# Minibinder design against a carboxymuconolactone decarboxylase family protein

Target, from Chengkuizengella sp. 2205SS18-9 (possibly one domain of the protein): MLDLSTELSGVFNQFYEKTIEGESLSEKEKVVAILTAATILGDKDTLKNIVISAKQLGFTNEQLGQINGITIAIRGQHLKNQFHVKVENKQANSCCQ

Starting minibinder, 77 residues: SLEEDIKTLNVFDYIFDLLAKNILNVEKTLEIIRFGKRLIREAAKENPKASAKIKSLIAEMLDILDSAEELAEVILN

Predicted structure:
């Protein structure tokens, strides 16, 4: 955060705090959302902090592993759909879209 | 070649099959992720003429596994 970005940092911090402190989602729901996003982004620092919070809220390793599995599944489906379209268009010329 | 591209995709399917059988076991999942990264890297070396699209899919699969590896490691620490 440098001089040019000082006002952006202040506005962003307010946005961040209001979003995280919002009560439409429970604390567990927020943990799931943050954990999923941090995993997809590869944000290691956020991952470490959010896993600590999740364990304090009572998440088991099995539950956290399922969240990890969900990120793999969603990203894998997106990747497969990209390749599936390319490969099957060459092999299945009459497929309805 | 197309045959080599198909072998690469079969590696992806193999990795997903292993993960599906072990999704509830974080330690085993971490092993499978590390193994899968090695398999994909070896497949990429054996397909140096892969199309830009296949190279992009390889890179994205490795990124998926890198991110999943990181979370699995943090869970187990």
């Amino acid at each position: 955060m440098l001089d040019l970005s000082t006002e952006l940092s202040g506005v962003f911090n307010q946005f961040y705090e209001k979003t995280i402190e919002g009560e439409s989602l429970s604390e567990k729901e927020k943990v799931v959302a943050i954990l999923t996003a941090a995993t997809i982004l590869g944000d290691k620092d956020t991952l470490k902090n959010i896993v600590i919070s999740a364990k304090q809220l009572g998440f088991t390793n099995e539950q956290l592993g399922q969240i990890n599995g969900i990120t793999i599944a969603i990203r894998g489906q997106h990747l497969k759909n990209q390749f599936h379209v390319k490969v099957e268009n060459k092999q299945a010329n009459s497929c309805c879209q | 070649s197309l045959e080599e591209d198909i072998k690469t995709l079969n590696v992806f399917d193999y990795i997903f099959d292993l993960l599906a059988k072990n999704i509830l076991n974080v330690e085993k999942t971490l092993e499978i992720i590390r193994f899968g990264k090695r398999l994909i890297r070896e497949a990429a070396k054996e397909n140096p003429k892969a199309s830009a699209k296949i190279k992009s899919l390889i890179a994205e699969m490795l990124d998926i596994l890198d991110s999943a590896e990181e979370l699995a490691e943090v869970i187990l620490n």

The site is mostly helical. At one end, binder helices 1 and 3 meet target I72, L79 and F83, with target R75 and Q82 offering polar partners. Further along, helix 3 passes target T39 and N68 and reaches a nonpolar patch around target L35, L47, V51 and L64.

Every structure and binding effect described here comes from computation and has not been measured. Each variant is built on and compared with the working design, the best one up to that point. Residues belong to the binder unless marked as the target's.

## Along helix 3

The first variant is L19W+L57V+D63Y+S67T. L19 grazes target I72, L57 rests on target L79 and F83, D63 forms a salt bridge with target R75, and S67 hydrogen-bonds to the backbone of target T39. Predicted binding is reduced. W19 reaches target G69 and Y63 bonds to the backbone of target L41, but T67 lacks the serine's hydrogen bond, and V57, F12 and M61 all lose target L79. Thinner packing on that leucine may outweigh the gains.

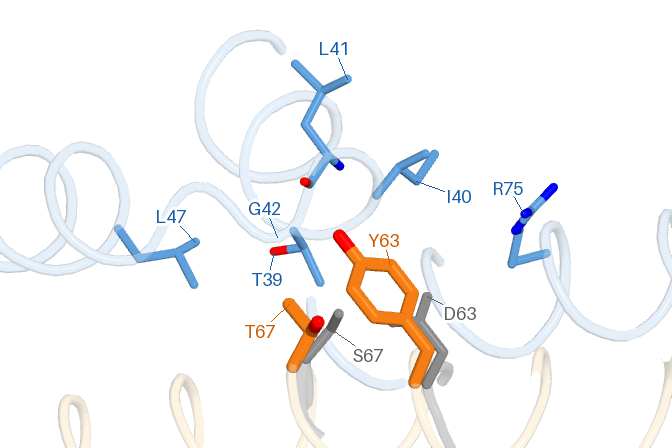
S67T and D63Y near target T39, L41 and R75, with old side chains in gray, new ones in orange and target residues in blue. Only one of the repeated predictions is pictured each time, with dashes for its possible hydrogen bonds; the text follows the consensus of the predictions, so the two can differ.

K53Q+D63E+S67L+I75E alters the same two polar residues, plus K53, which hydrogen-bonds to target Q82, and I75, which lies against target N61 and L64. The predicted effect is strongly negative. No reliable pose emerges, so the new contacts are unknown. A carboxylate beside target L64 and the loss of the hydroxyl at 67 are both plausible costs.

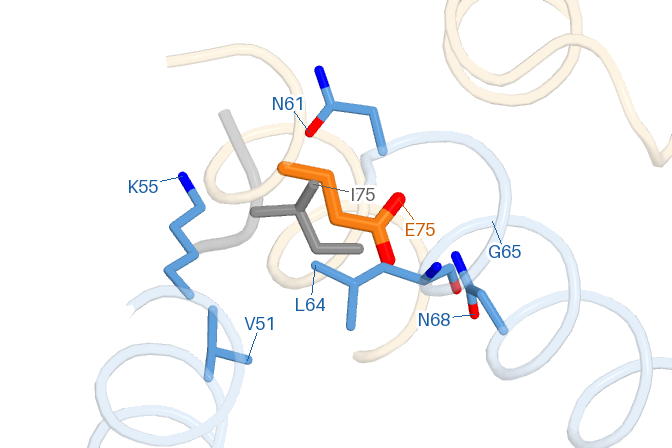
I75E among target K55, N61 and L64.

In I54L+A72K, I54 starts with no lasting target contact and A72 only brushes target N68. The modelled interface deteriorates sharply. K72 settles against target N68, while L71 loses target T39 and E70 loses target L47. The long lysine may nudge the helix out of place, though the change at 54 could also matter.

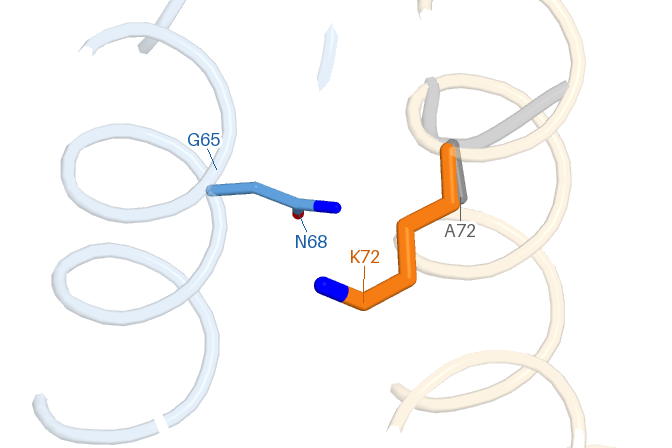
A72K beside target G65 and N68.

E60R+D63E changes the acid lying on target L79 and the one paired with target R75. Predicted binding is essentially unchanged. R60 keeps the leucine contact and hydrogen-bonds to target Q82, whereas E63 hardly reaches target R75. Gain and loss may cancel, and the starting sequence remains the working design.

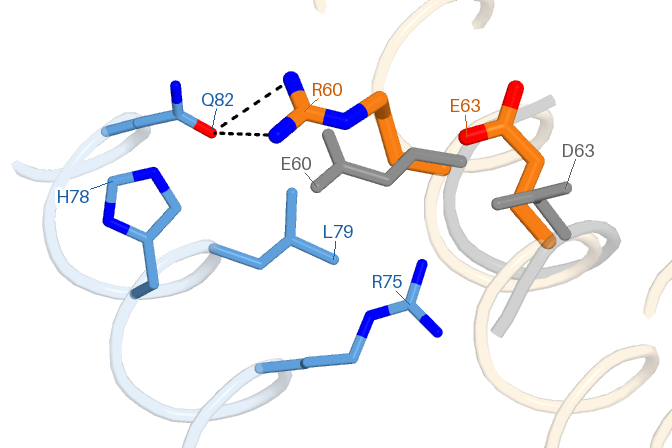
E60R and D63E near target R75, L79 and Q82.

L57F+A68D enlarges the leucine on target L79 and F83 and puts a charge in place of A68, which sits against target I72 and bonds through its backbone to target N68. The pair is expected to hurt. F57 keeps both partners and D68 adds a hydrogen bond to target T71, but I64 loses target I72 and S67 loses its backbone bond. A partly buried carboxylate may disturb this close fit.

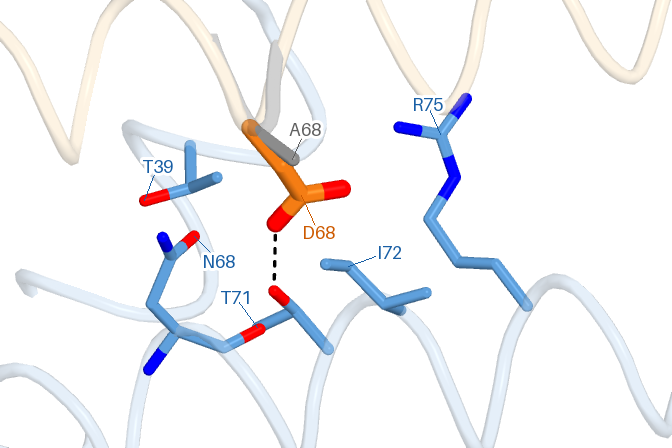
A68D among target N68, T71 and I72.

## The patch around target L35 and L47

K53M+E60Q+S67N+L71W replaces the residues on target Q82, L79 and T39, together with L71, which packs against target L35, T39, L47 and N68. The modelled interface deteriorates greatly. M53 moves to target K86, Q60 bonds to target Q82, and W71 extends to target V51 and L64. However, N67 only skims the target and I64 loses target I72, suggesting that the bulky indole props the helix away.

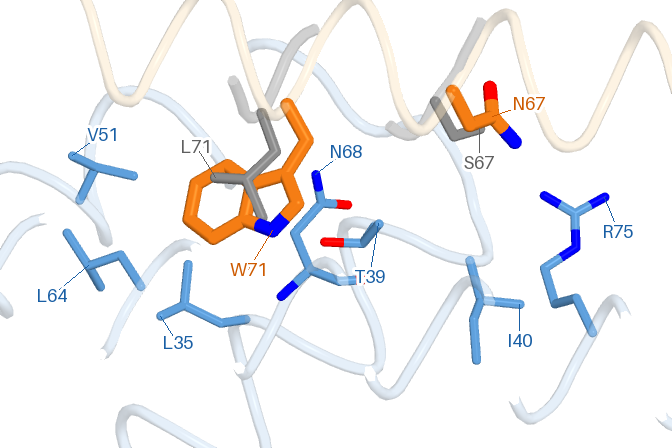
L71W and S67N near target L35, T39, V51 and N68.

E70D+L71F+V74A+I75V enlarges L71 again while shortening its neighbors: E70 on target K44 and L47, V74 on target K48 and V51, and I75 on target N61 and L64. The predicted effect is neutral. F71 reaches target V51, L64 and I67, D70 retains only target K44, and A74 and V75 keep their partners. Phenyl appears to fit, perhaps helped by the smaller residues around it.

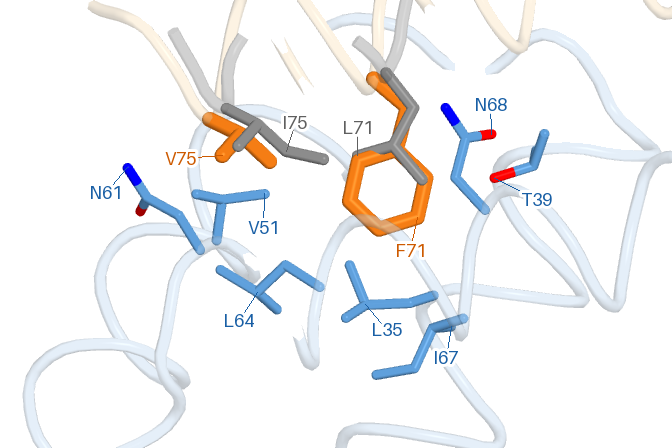
L71F and I75V near target L35, V51, L64 and I67.

## From target F83 to the middle of the site

F16L+I54V+E60D+I64M changes F16 on target I72, the noncontacting I54, E60 on target L79, and I64 on target I72 and R75. Predicted binding stays about level. L16 nearly loses its partner, V54 gains target F83, and D60 and M64 keep their contacts. F12 shifts from target L79 to target G76 and K80, so packing seems mainly to be redistributed.

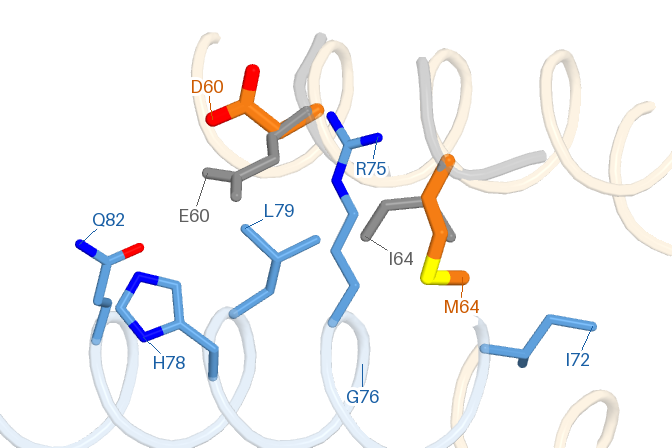
I64M and E60D near target I72, R75 and L79.

L9N+K53L makes the residue on target F83 polar and removes the lysine bonded to target Q82. The modelled interface improves, and this becomes the working design. N9 still touches target F83 and now hydrogen-bonds to target K80, while L53 has little contact with target Q82. An amide plausibly suits a spot between a ring and a lysine, though either mutation could be responsible.

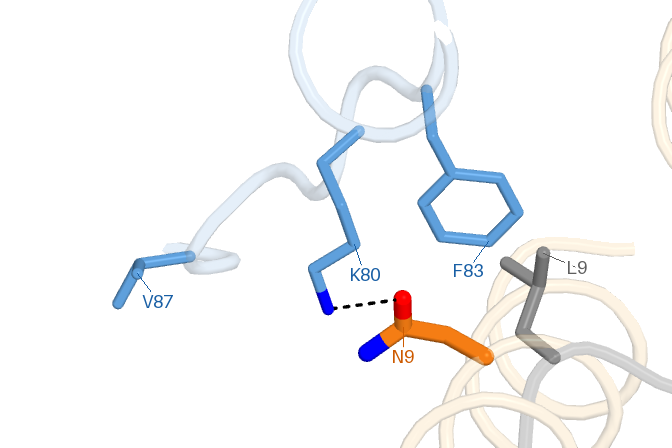
L9N beside target K80, F83 and V87.

D5L+E70Y replaces an acid at each end of the site, D5 on target F83 and E70 on target K44 and L47. There is no appreciable predicted effect. L5 adds target K86 and K90, and Y70 adds target K48. Packing against flexible, probably exposed lysines may be worth little, and neither mutation is kept.

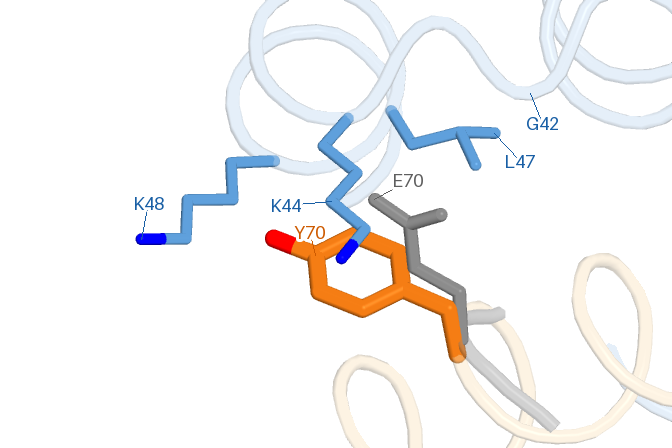
E70Y near target K44, L47 and K48.

L2H+D13W+E60F+D63H comes next. L2 has no stable contact, D13 and D63 form salt bridges with target K80 and R75 respectively, and E60 now touches both target L79 and Q82. Predicted binding is much reduced. H2 and W13 find no steady partner, F60 keeps only target L79, and H63 hydrogen-bonds to target R75. N9 also loses target K80. Stripping these acids together probably leaves the target's positive charges poorly matched.

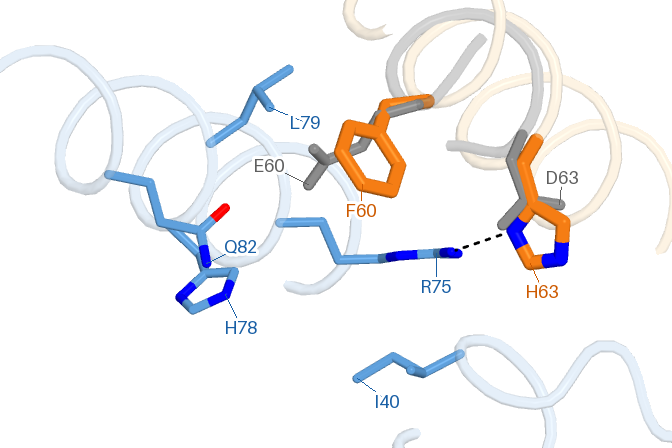
E60F and D63H near target R75, L79 and Q82.

## Both ends of the interface

L71H+I75N puts polar groups in place of L71, on target L35, T39 and N68, and I75, on target N61 and L64. This is expected to hurt badly. H71 hydrogen-bonds to target T39 and the backbone of target L64 but gives up target L35, and N75 loses target N61. The new bonds probably cannot repay the cost of burying polar atoms in a nonpolar patch.

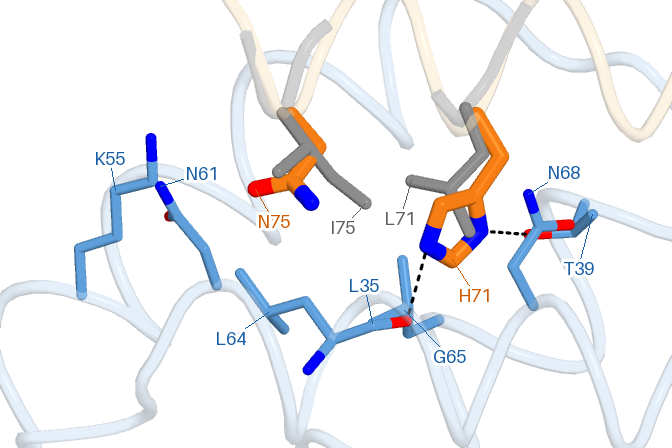
L71H and I75N near target L35, T39, N61 and L64.

L2V+L19F+L57V+E60Q changes the noncontacting L2, L19 on target I72, L57 on target Q82 and F83, and E60 on target L79 and Q82. The predicted effect is heavily negative. V2 remains free, F19 keeps its partner, V57 merely grazes target L79, and Q60 loses the bond to target Q82. I64 slides from target I72 toward target T39 and I40, hinting that the helices sit differently, but no single cause stands out.

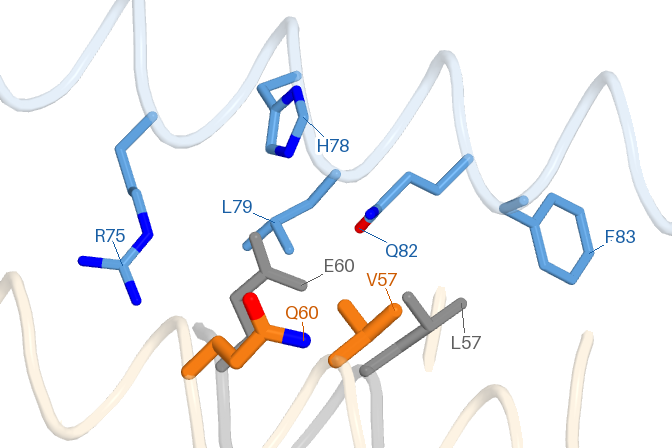
E60Q and L57V near target L79, Q82 and F83.

N9L+E70D restores leucine where N9 bonds to target K80, and shortens E70 on target K44 and L47. The modelled interface deteriorates. L9 touches only target F83, while D70 trades target L47 for a salt bridge with target K44. Since D70 appeared earlier in a neutral variant, the lost bond at 9 is the likelier cause, although it is not tested alone.

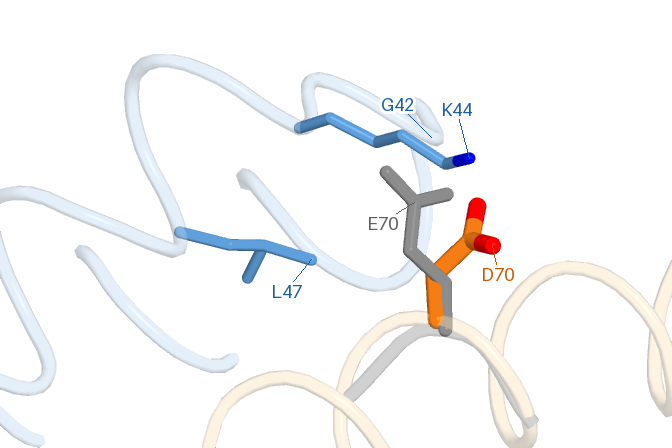
E70D near target G42, K44 and L47.

## The target backbone from T39 to G42

In T8I+L19I+L57G+S67N, T8 has no persistent contact, L19 lies on target I72, L57 lies on target Q82 and F83, and S67 hydrogen-bonds to target R75 and the backbone of target T39. Predicted binding is improved, and all four mutations enter the working design.

N67 bonds to the backbone of both target T39 and I40 and rests on target G42, a reach that serine lacks. I8 stays free and I19 keeps its partner. G57 hardly touches the target, but F12 and L53 gain target F83, possibly using the vacated space, and E60 pairs with target R75. The credit cannot be divided. Asparagine at 67 made no such bonds alongside W71, so its value likely depends on how the helix sits.

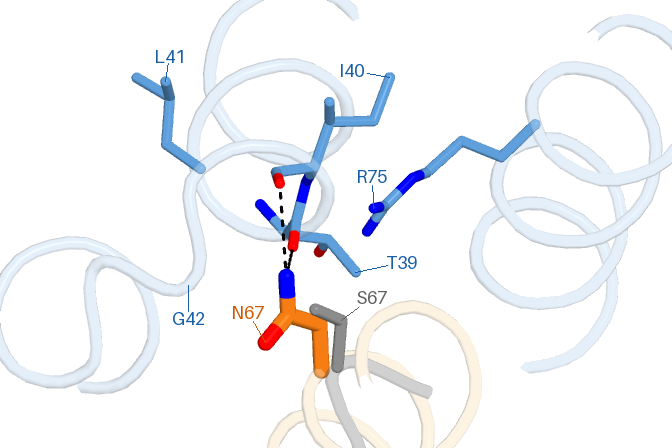
S67N beside target T39, I40 and G42.

N9L+L53K+N67D+V74A changes N9, bonded to target K80, L53 on target F83 and K86, the backbone-binding N67, and V74 on target K48 and V51. Predicted binding hardly moves, so the working design stands. L9 packs on target F83, K53 bonds to the backbone of target Q82, and A74 keeps only target V51. D67 loses the backbone bonds but takes over the salt bridge to target R75 from E60 and D63. These contacts may compensate, and N9 is evidently dispensable in this combination.

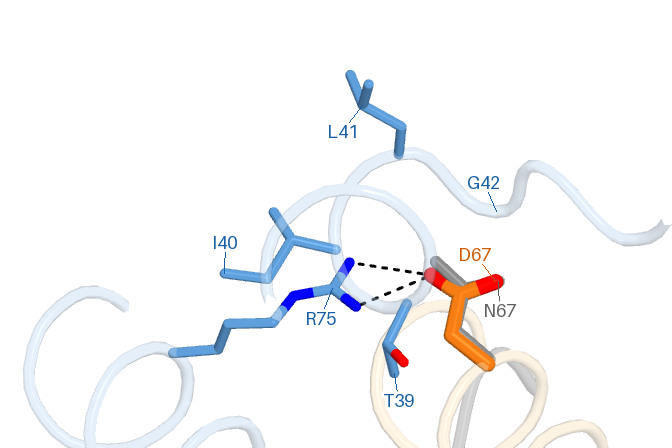
N67D near target T39, I40 and R75.

## Position 71 and its neighbors

F12W+L71I enlarges the ring on target L79 and F83 and reshapes the leucine on target L35, T39, L47 and N68. A large loss of binding is predicted. W12 keeps both partners, but I71 misses target L35, and N67 loses target I40 and G42. Either the larger ring or the branch close to the backbone at 71 could shift the fit.

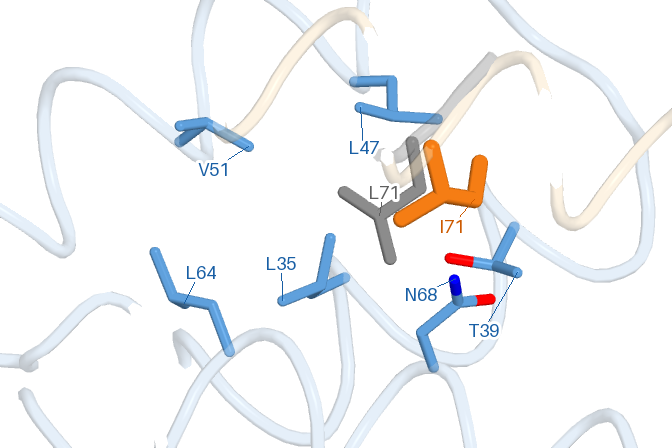
L71I among target L35, T39, L47 and N68.

L2T+N9Y+A68M+L71Y alters the free L2, N9 at target K80, A68 at target N68 and I72, and L71 in its nonpolar patch. The modelled interface deteriorates severely. T2 stays free, and Y9 exchanges the hydrogen bond for packing on target F83. Y71 keeps its partners and bonds to the backbone of target L64, but M68 loses the backbone bond to target N68 and I19 leaves target I72. Crowding at 68 and a buried hydroxyl at 71 are possible causes.

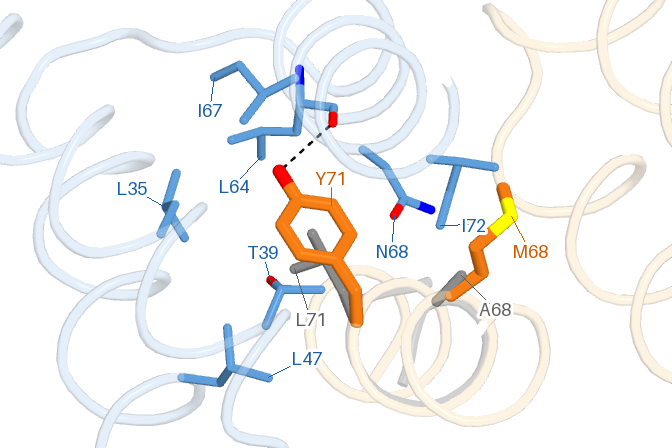
L71Y and A68M near target L35, L64, N68 and I72.

I40T+E70D+L71V+V74I changes the noncontacting I40 in helix 2, E70 on target K44 and L47, L71 again, and V74 on target K48 and V51. Predicted binding is about the same. T40 makes no contact, D70 forms a salt bridge with target K44, and V71 misses target L35, while I74 extends to target L47. The larger residue at 74 may offset the smaller one at 71. This also shows that neither branching nor losing target L35 fully explains the isoleucine result.

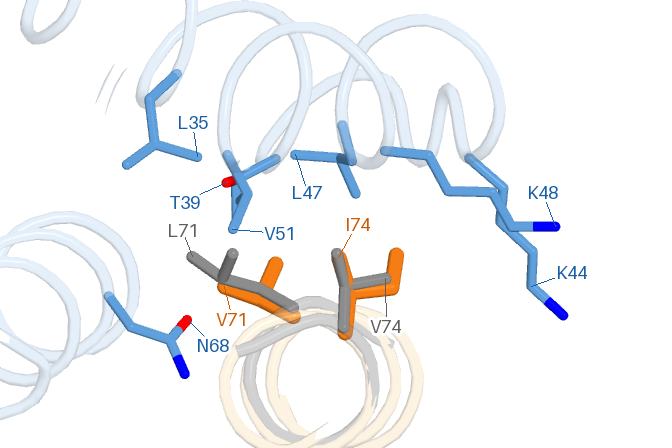
L71V and V74I near target L35, L47, K48 and V51.

## What the target wants

The best design carries T8I+L9N+L19I+K53L+L57G+S67N. It has a confidently modelled interface and is predicted to bind far better than the start.

Final sequence: SLEEDIKINNVFDYIFDLIAKNILNVEKTLEIIRFGKRLIREAAKENPKASALIKSGIAEMLDILDNAEELAEVILN

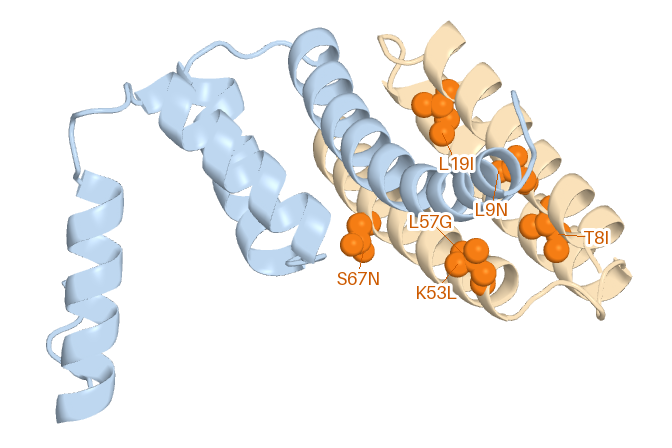
The final complex, with the target in pale blue, the binder in pale orange and side chains that differ from the start as orange spheres.

The predictions favor a continuous nonpolar face, with F12 and M61 on target L79, F16, I19 and I64 on target I72, and L53 and I54 on target F83. Position 57 can be as small as glycine. At the other end, L71, V74 and I75 cover the patch around target L35, L47, V51 and L64. Phenylalanine or valine at 71 is tolerated when its neighbors change too.

Favored polar groups have specific partners: N67 at the backbone of target T39 and I40, N9 and D13 at target K80, and E60 and D63 at target R75. These can be rearranged somewhat, as when aspartate at 67 takes over the arginine.

The predictions argue against tryptophan or polar rings at 71, polar side chains at 75, larger residues in place of A68 and A72, and removing several interface acids at once. Each of these was seen only alongside other mutations. Extra contacts with the target's peripheral lysines bring no predicted gain.